The surface this binder covers on its target, the RxLR effector protein from Phytophthora parasitica, is mostly helical: greasy side chains lie in the middle, with polar and charged groups around them and a short loop at one end. RxLR effectors are proteins that these plant pathogens deliver into host cells. The binder is a 72-residue minibinder made of three helices. Everything below, structures and binding outcomes alike, is computed from models of the two proteins together, and nothing here is a measurement.

Target sequence: MFSSSVSKAASKKYLRNSDIYDKMLPDNSKYLETLAVWKTQEYSIGKVERAMKKLDRDSDEITYITNGYKAFLESGNVRLK
Starting binder sequence: QELDEEEAEFIKQFIEFVAEFNKEAIKSLKSEKIRKIARNQYRFMKRLVKKPGSEENKRIFRRLIEILKENQ

In silico complex, binder last:
């Protein structure tokens, strides 16, 4: 399985934008939508964490967002049945 | 788009799981600003799961389903 270098650069550019986090924290529906987008783009939790650390985001913001994303990803592994 | 009942139930389980996880995660947060955000989002998710029939909530469900289906 190959991971494209262009794909890596694009995800870093997207995630290294404080606007994403500034918008998702105060807006409940944007919070859920953003997690869903990250899931469809298959971003790892670590990739999000590193991007937020690069932006010098508050450690509690990072903890809350990465934990919420982890929960969102884990819920997708639980199927109805 | 019409809201598929099976897809809505799937999304409802996502939201409920995240909500319960966030309820527990709040205990580890130190910043009162972030704790308040987390509590508000927990309450929102519980309302969303409890009252999926309101037009605002239906729009949110449809949007989440739309986004997640792009990962087909």

In the starting model, binder helix 1 lays F14, F17, V18 and F21 along the target's N67, A71, F72 and S75, while N22 hydrogen-bonds to the target's Y31 and Y64. The backbones of K30 and S31, in the loop after helix 1, hydrogen-bond to the target's D60. Helix 2 brings I34, I37, Q41, F44 and M45 to the target's L25, N28, Y31, L32 and Y64. Helix 3 sets L64, I67 and L68 against the target's L32, E33, A36, V37 and F72.

The first candidate is Q41R, in the middle of binder helix 2, and it is predicted to strengthen binding. Q41 already hydrogen-bonds to the target's Y64 and to the backbone of M24 and L25. R41 keeps all of those and adds a hydrogen bond to the target's N28, while still lying against Y31. A longer side chain with more hydrogen-bonding groups probably suits this polar patch better. Q41R becomes the best design so far.

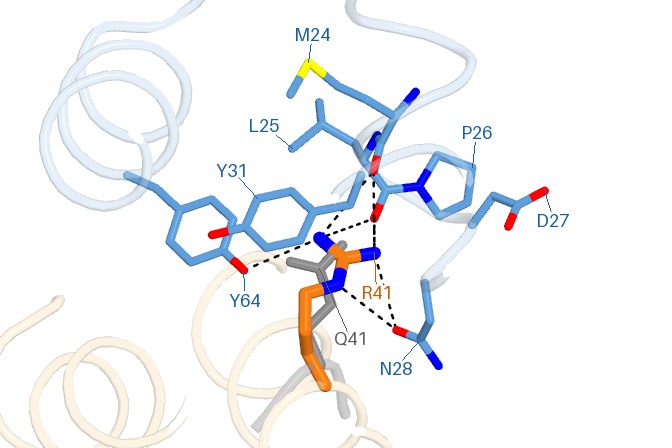
Q41R on the binder, with the old side chain in gray, the new one in orange and the target's M24, L25, P26, D27, N28, Y31 and Y64 in blue. Here and below, any dashes link polar atoms that lie close in one sampled model; the text follows the consensus of the predictions, so the two can differ.

Next comes F14Y/R41Q/L64F, which is expected to reduce affinity by a large margin. Q41 returns without its hydrogen bonds and only touches the target's N28, Y31 and Y64. On helix 1, Y14 keeps S75 and G76 but loses K39 and F72. On helix 3, F64 leaves the target's L32 and E33 for A36 and F72. R41Q undoes the previous gain, so it likely accounts for part of the loss; how the rest divides between the other two replacements can't be told. Q41R remains the best design so far.

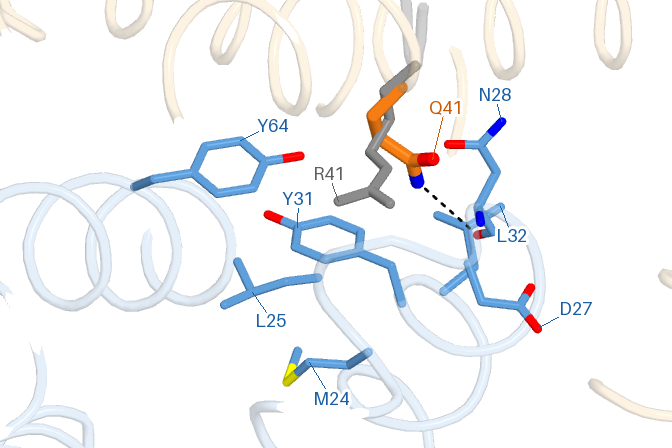
R41Q on the binder, beside the target's M24, L25, D27, N28, Y31, L32 and Y64.

I67Y, a single replacement on binder helix 3, is predicted to weaken binding. I67 sits against the target's E33, A36 and V37; Y67 keeps A36 and V37 but lets go of E33, and the neighboring L64 loses E33 too. R63 picks up a salt bridge with E33, which evidently doesn't make up for it. The likely reason is size: a bulky ring seems to fit this spot less well than a compact aliphatic side chain. This replacement is not carried forward.

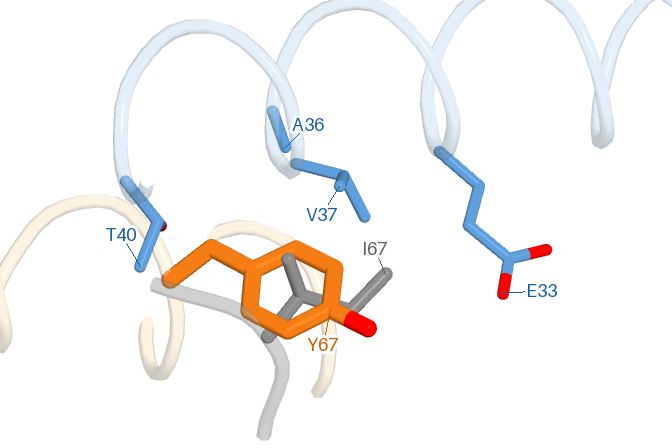
I67Y on the binder, beside the target's E33, A36, V37 and T40.

For F10W/F14Y/I34V, predicted binding stays about level. W10 has no steady contact with the target, whereas F10 touches L80. Y14 holds on to the target's K39, F72 and G76 and gives up S75. V34, at the start of helix 2, meets the same D60, E61 and Y64 as the isoleucine did. Most of the contacts survive, which fits a flat result, though opposing small effects could also be hiding in it. The best design so far is still the one with Q41R alone.

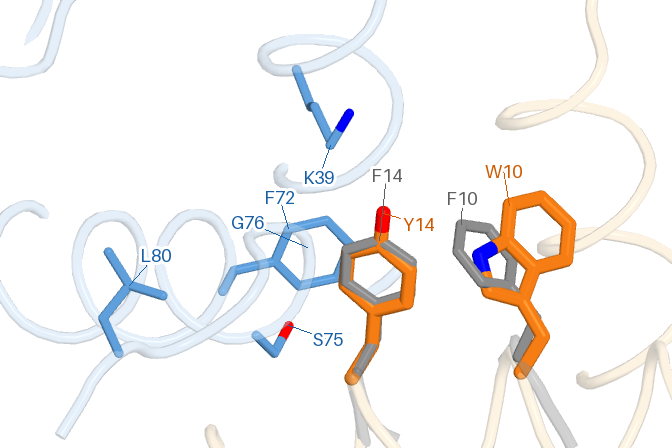
F10W and F14Y on the binder, beside the target's K39, F72, S75, G76 and L80.

F17D puts a charge where helix 1 has an aromatic ring, and it is expected to leave affinity about the same. F17 lies against the target's E74, S75 and V78. D17 drops E74 and V78 but hydrogen-bonds to S75, and Q72 at the binder's far end gains contact with L80. The new hydrogen bond may offset the lost packing. The replacement isn't kept.

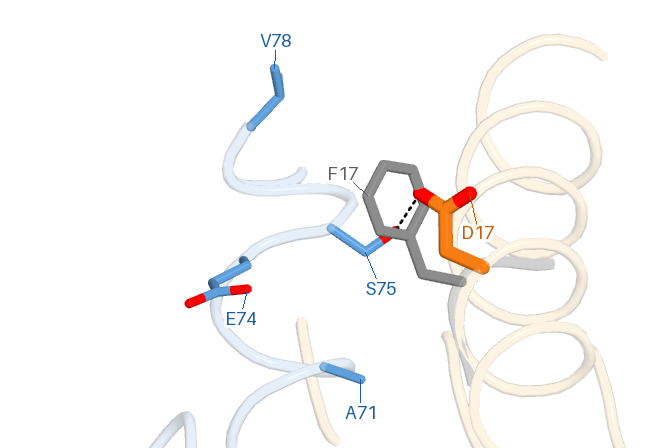
F17D on the binder, beside the target's A71, E74, S75 and V78.

N40L/L64I/I67S is predicted to weaken binding. Position 40 makes only a light contact with the target's N28 either way. I64 moves off L32 and E33 and onto F72, and S67 keeps A36 while losing E33 and V37. Serine is small and polar, so it probably fills this greasy spot poorly, but the three replacements arrive together and the loss can't be pinned on one. Q41R stays the best design so far.

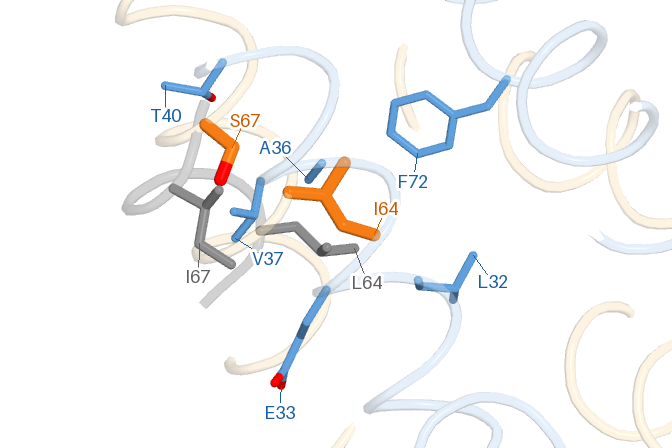
L64I and I67S on the binder, beside the target's L32, E33, A36, V37, T40 and F72.

E6D, near the start of helix 1, is predicted to make no real difference. E6 only grazes the target's L80 and K81, and the shorter D6 has no lasting contact at all. With so little contact to begin with, there is probably little to lose. The best design so far doesn't change.

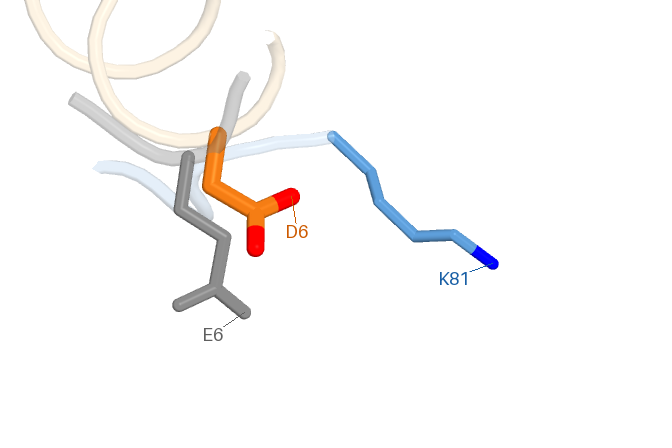
E6D on the binder, beside the target's K81.

K33L/A38M/F44L, all on binder helix 2, is expected to reduce affinity strongly. Beforehand, K33 forms a salt bridge with the target's E61, A38 lightly touches Y64, and F44 sits on N28. Leucine has no charge, so L33 can't keep that salt bridge. Beyond that, the model doesn't place the three new side chains reliably, so the contacts don't explain the size of the drop or say which replacement matters most. None of them is kept.

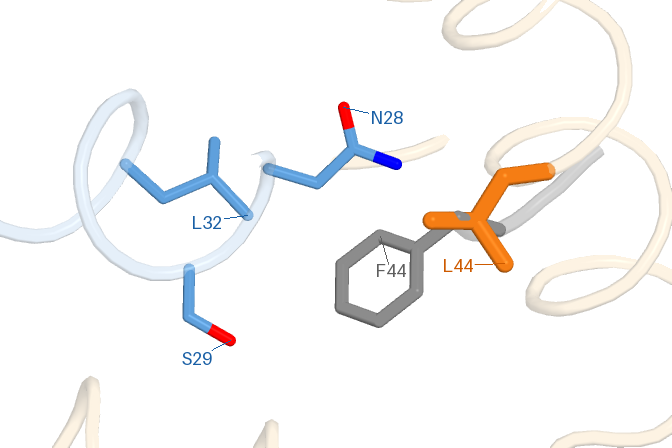
F44L on the binder, beside the target's N28, S29 and L32.

F10Y is a gentle replacement on helix 1, and predicted binding barely moves. Y10 touches the target's L80 just as F10 does. The two side chains share the same ring and differ by one hydroxyl, so a flat result is unsurprising. The best design so far still carries only Q41R.

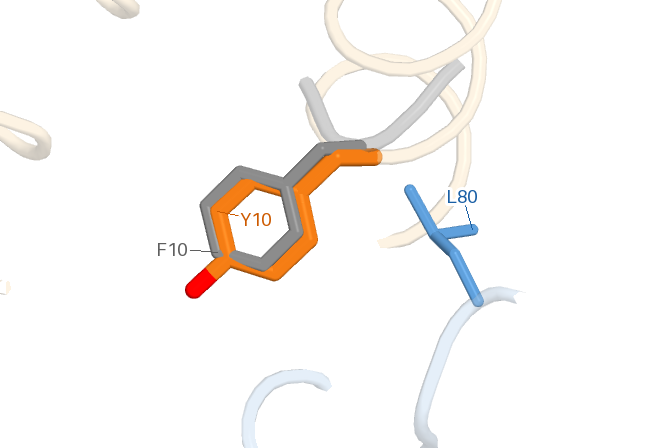
F10Y on the binder, beside the target's L80.

F17G/F21E/A25Q changes three positions along helix 1, and it is predicted to strengthen binding. G17 gives up most of what F17 touches, keeping only light contact with the target's A71 and S75. E21 stays against N67 and A71 but leaves Y64 and G68. Q25 brings the clearest gain: where A25 merely brushes Y64, the glutamine hydrogen-bonds to the backbone of Y64 and to N67, and lies against both. N22 also regains its hydrogen bond to Y31, while K33 loses its salt bridge with E61. The new polar contacts from Q25 are a plausible source of the improvement, but the three replacements aren't tested apart. The best design so far now carries Q41R/F17G/F21E/A25Q.

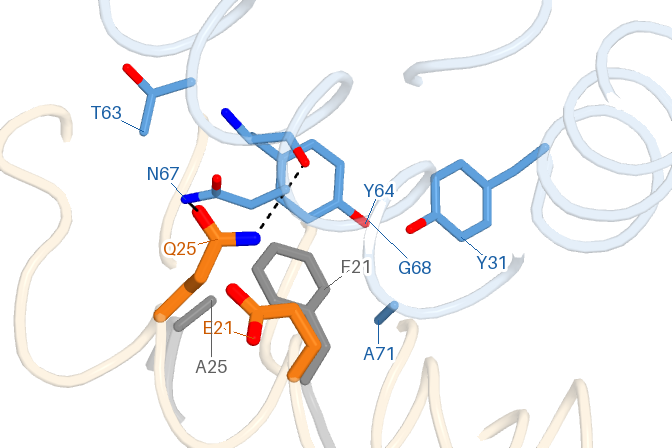
F21E and A25Q on the binder, beside the target's Y31, T63, Y64, N67, G68 and A71.

K30Q/F44I/L48N is expected to reduce affinity. Q30 keeps the hydrogen bond from its backbone to the target's D60, and I44 still rests on N28. N48 trades a light touch on L32 for a light touch on N28. Nearby, M45 loses L32 and L64 loses E33, although I15 gains L32. Weaker greasy contact around helix 2 may be the cause, but the contacts shift in both directions and the replacements can't be separated. The best design so far stands.

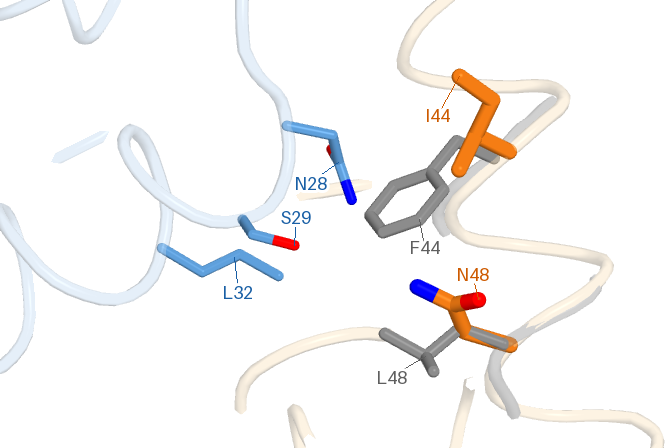
F44I and L48N on the binder, beside the target's N28, S29 and L32.

K30H/F44Q/L64Y is predicted to weaken binding by a wide margin, even though it gains several contacts. H30 adds a side-chain hydrogen bond to the target's D60, K33 recovers its salt bridge with E61, and Q44 stays on N28. On helix 3, the new tyrosine at binder position 64 leaves L32 and E33 for A36, K39, T40 and F72, with a hydrogen bond to K39. At the same time I67 loses E33, A36 and V37 and touches T40 instead. The larger ring probably crowds I67 out of its place, though the other two replacements may contribute. All three are dropped.

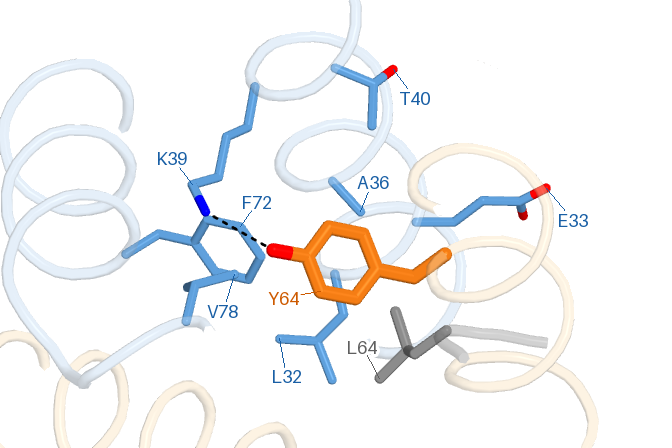
L64Y on the binder, beside the target's L32, E33, A36, K39, T40, F72 and V78.

I34M, at the start of helix 2, is expected to leave affinity where it is. M34 keeps I34's contacts with the target's D60, E61 and Y64 and also reaches L25. One greasy side chain stands in for another here, and the extra contact brings no predicted benefit. The best design so far is unchanged.

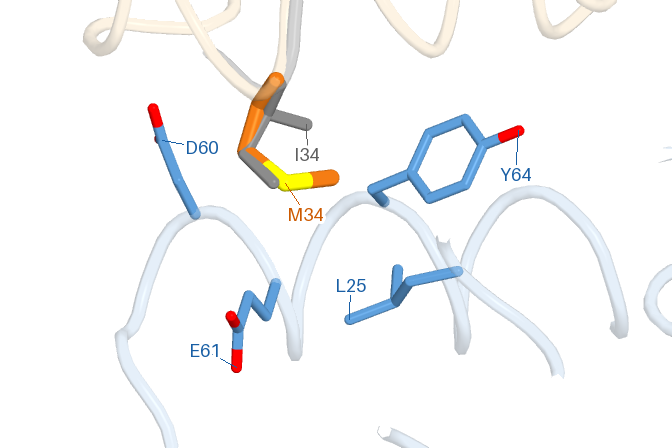
I34M on the binder, beside the target's L25, D60, E61 and Y64.

F14L, on helix 1, also comes out about even in predicted binding. L14 stays on the target's F72 but loses K39 and G76, and F10 moves in to touch G76. Leucine is still greasy, which may be enough against F72. The replacement isn't carried forward.

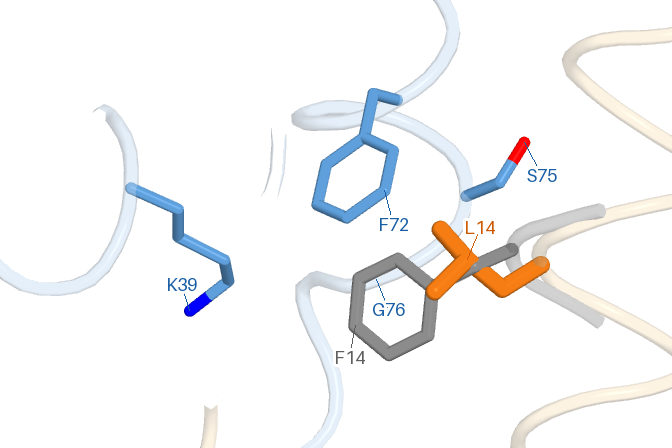
F14L on the binder, beside the target's K39, F72, S75 and G76.

E21S/R41M/L64V is predicted to weaken binding severely. M41 touches the target's N28, Y31 and L32 but makes none of R41's hydrogen bonds to M24, L25, N28 and Y64. S21 has only light contact with N67, G68 and A71, V64 keeps L32 without E33, and N22 loses its hydrogen bond to Y31. Methionine's side chain can't replace arginine's hydrogen bonds, so R41M is a likely contributor, but it isn't isolated from the other two. The best design so far holds.

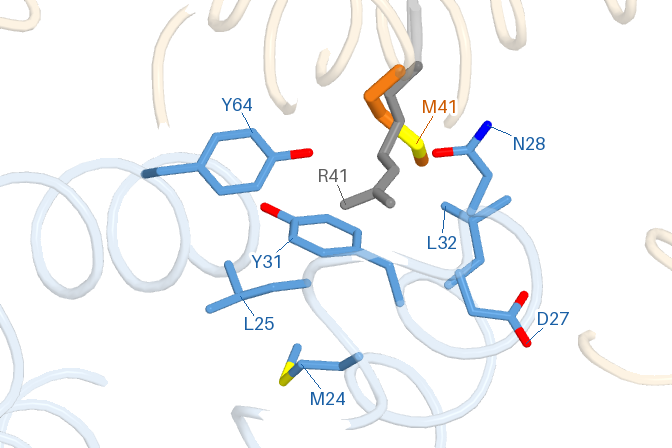
R41M on the binder, beside the target's M24, L25, D27, N28, Y31, L32 and Y64.

F14L/K33Y/L68R is expected to change affinity very little. L14 sits on the target's F72 and S75. Y33 has no steady contact, where K33 only brushes E61. R68 gives up the contacts L68 makes with A36 and F72. That loss looks as if it should cost something, and the contacts don't show why it doesn't. None of the three is kept.

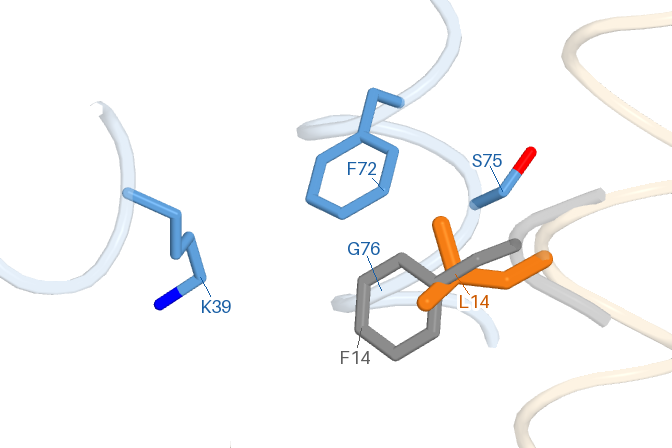
F14L on the binder, beside the target's K39, F72, S75 and G76.

F14W/E21D/R41Q is predicted to weaken binding. Q41 retains its hydrogen bonds to the backbone of M24 and L25 and to Y64, but loses the one to the target's N28. D21 keeps A71 and loses N67, which fits its shorter side chain, and W14 touches only F72. N22 again loses its hydrogen bond to Y31. Thinner polar contact is a reasonable explanation, with the blame shared among replacements that can't be told apart. The best design so far stays put.

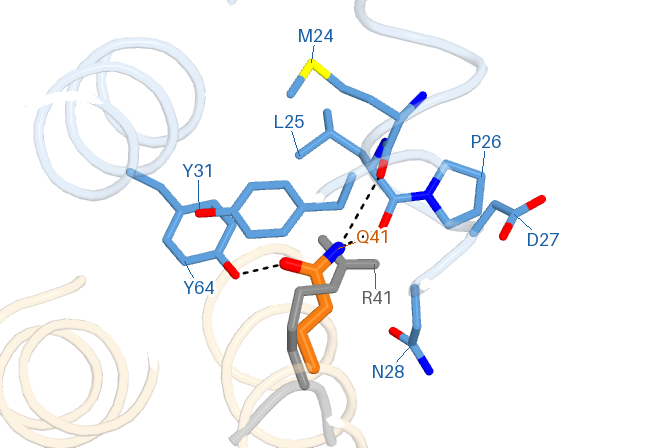
R41Q on the binder, beside the target's M24, L25, P26, D27, N28, Y31 and Y64.

F14E swaps an aromatic ring for a negative charge, and predicted binding again stays about the same. E14 forms a salt bridge with the target's K39 and still lies against F72 and G76. Opposite charges explain the new salt bridge, which may simply compensate for the lost ring. The replacement isn't adopted.

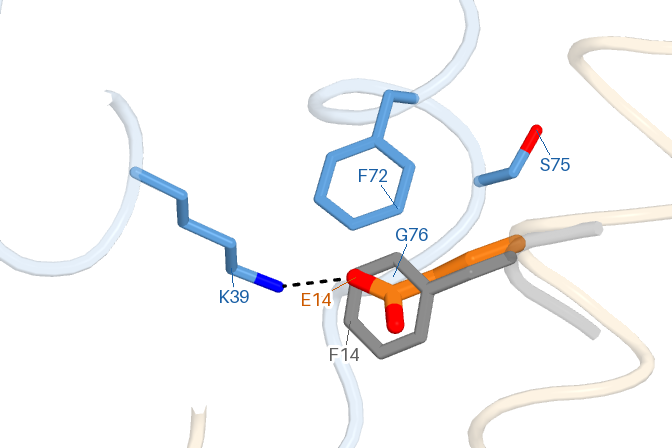
F14E on the binder, beside the target's K39, F72, S75 and G76.

The overall best is therefore the design carrying Q41R/F17G/F21E/A25Q, and it is predicted to bind far more strongly than the starting binder.

Final binder sequence: QELDEEEAEFIKQFIEGVAEENKEQIKSLKSEKIRKIARNRYRFMKRLVKKPGSEENKRIFRRLIEILKENQ

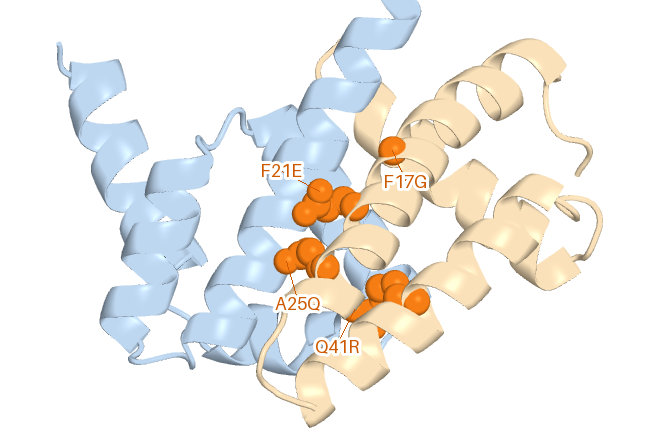
The whole final complex, with the target in pale blue, the binder in pale orange, and the side chains that differ from the start shown as orange spheres.

What does this target want from a binder? The predictions favor a long side chain, rich in hydrogen-bonding groups, at position 41, facing the target's M24, L25, N28, Y31 and Y64. Arginine beats glutamine there in a direct comparison, and methionine appears only in a candidate that loses badly.

On helix 1, a glutamine at 25 that reaches the target's Y64 and N67 looks valuable, with glutamate at 21 beside it, but both arrive together with F17G, so their separate shares are unknown. N22, never varied here, hydrogen-bonds to Y31 and Y64 and seems sensible to keep.

On helix 3, the predictions favor compact greasy side chains against L32, E33, A36 and V37. At 67, isoleucine does better than tyrosine on its own, and serine appears only in a losing group. At 64, every departure from leucine (phenylalanine, isoleucine, tyrosine, valine) falls in a losing group, which is suggestive rather than proven. The same caution applies to F44 on helix 2.

Other positions look forgiving. Position 14 accepts leucine or glutamate alone with little predicted change, 34 accepts methionine, 10 accepts tyrosine, and 17 doesn't appear to need its ring. In the loop, the backbones at 30 and 31 hold D60, and an extra side-chain hydrogen bond at 30 doesn't rescue the candidate that has it.

The things to avoid are giving up the hydrogen bonds at 41, forcing a bulky ring in at 67, and, more tentatively, disturbing L64. A higher number of contacts alone is no guide: some candidates gain several and are still predicted to bind worse.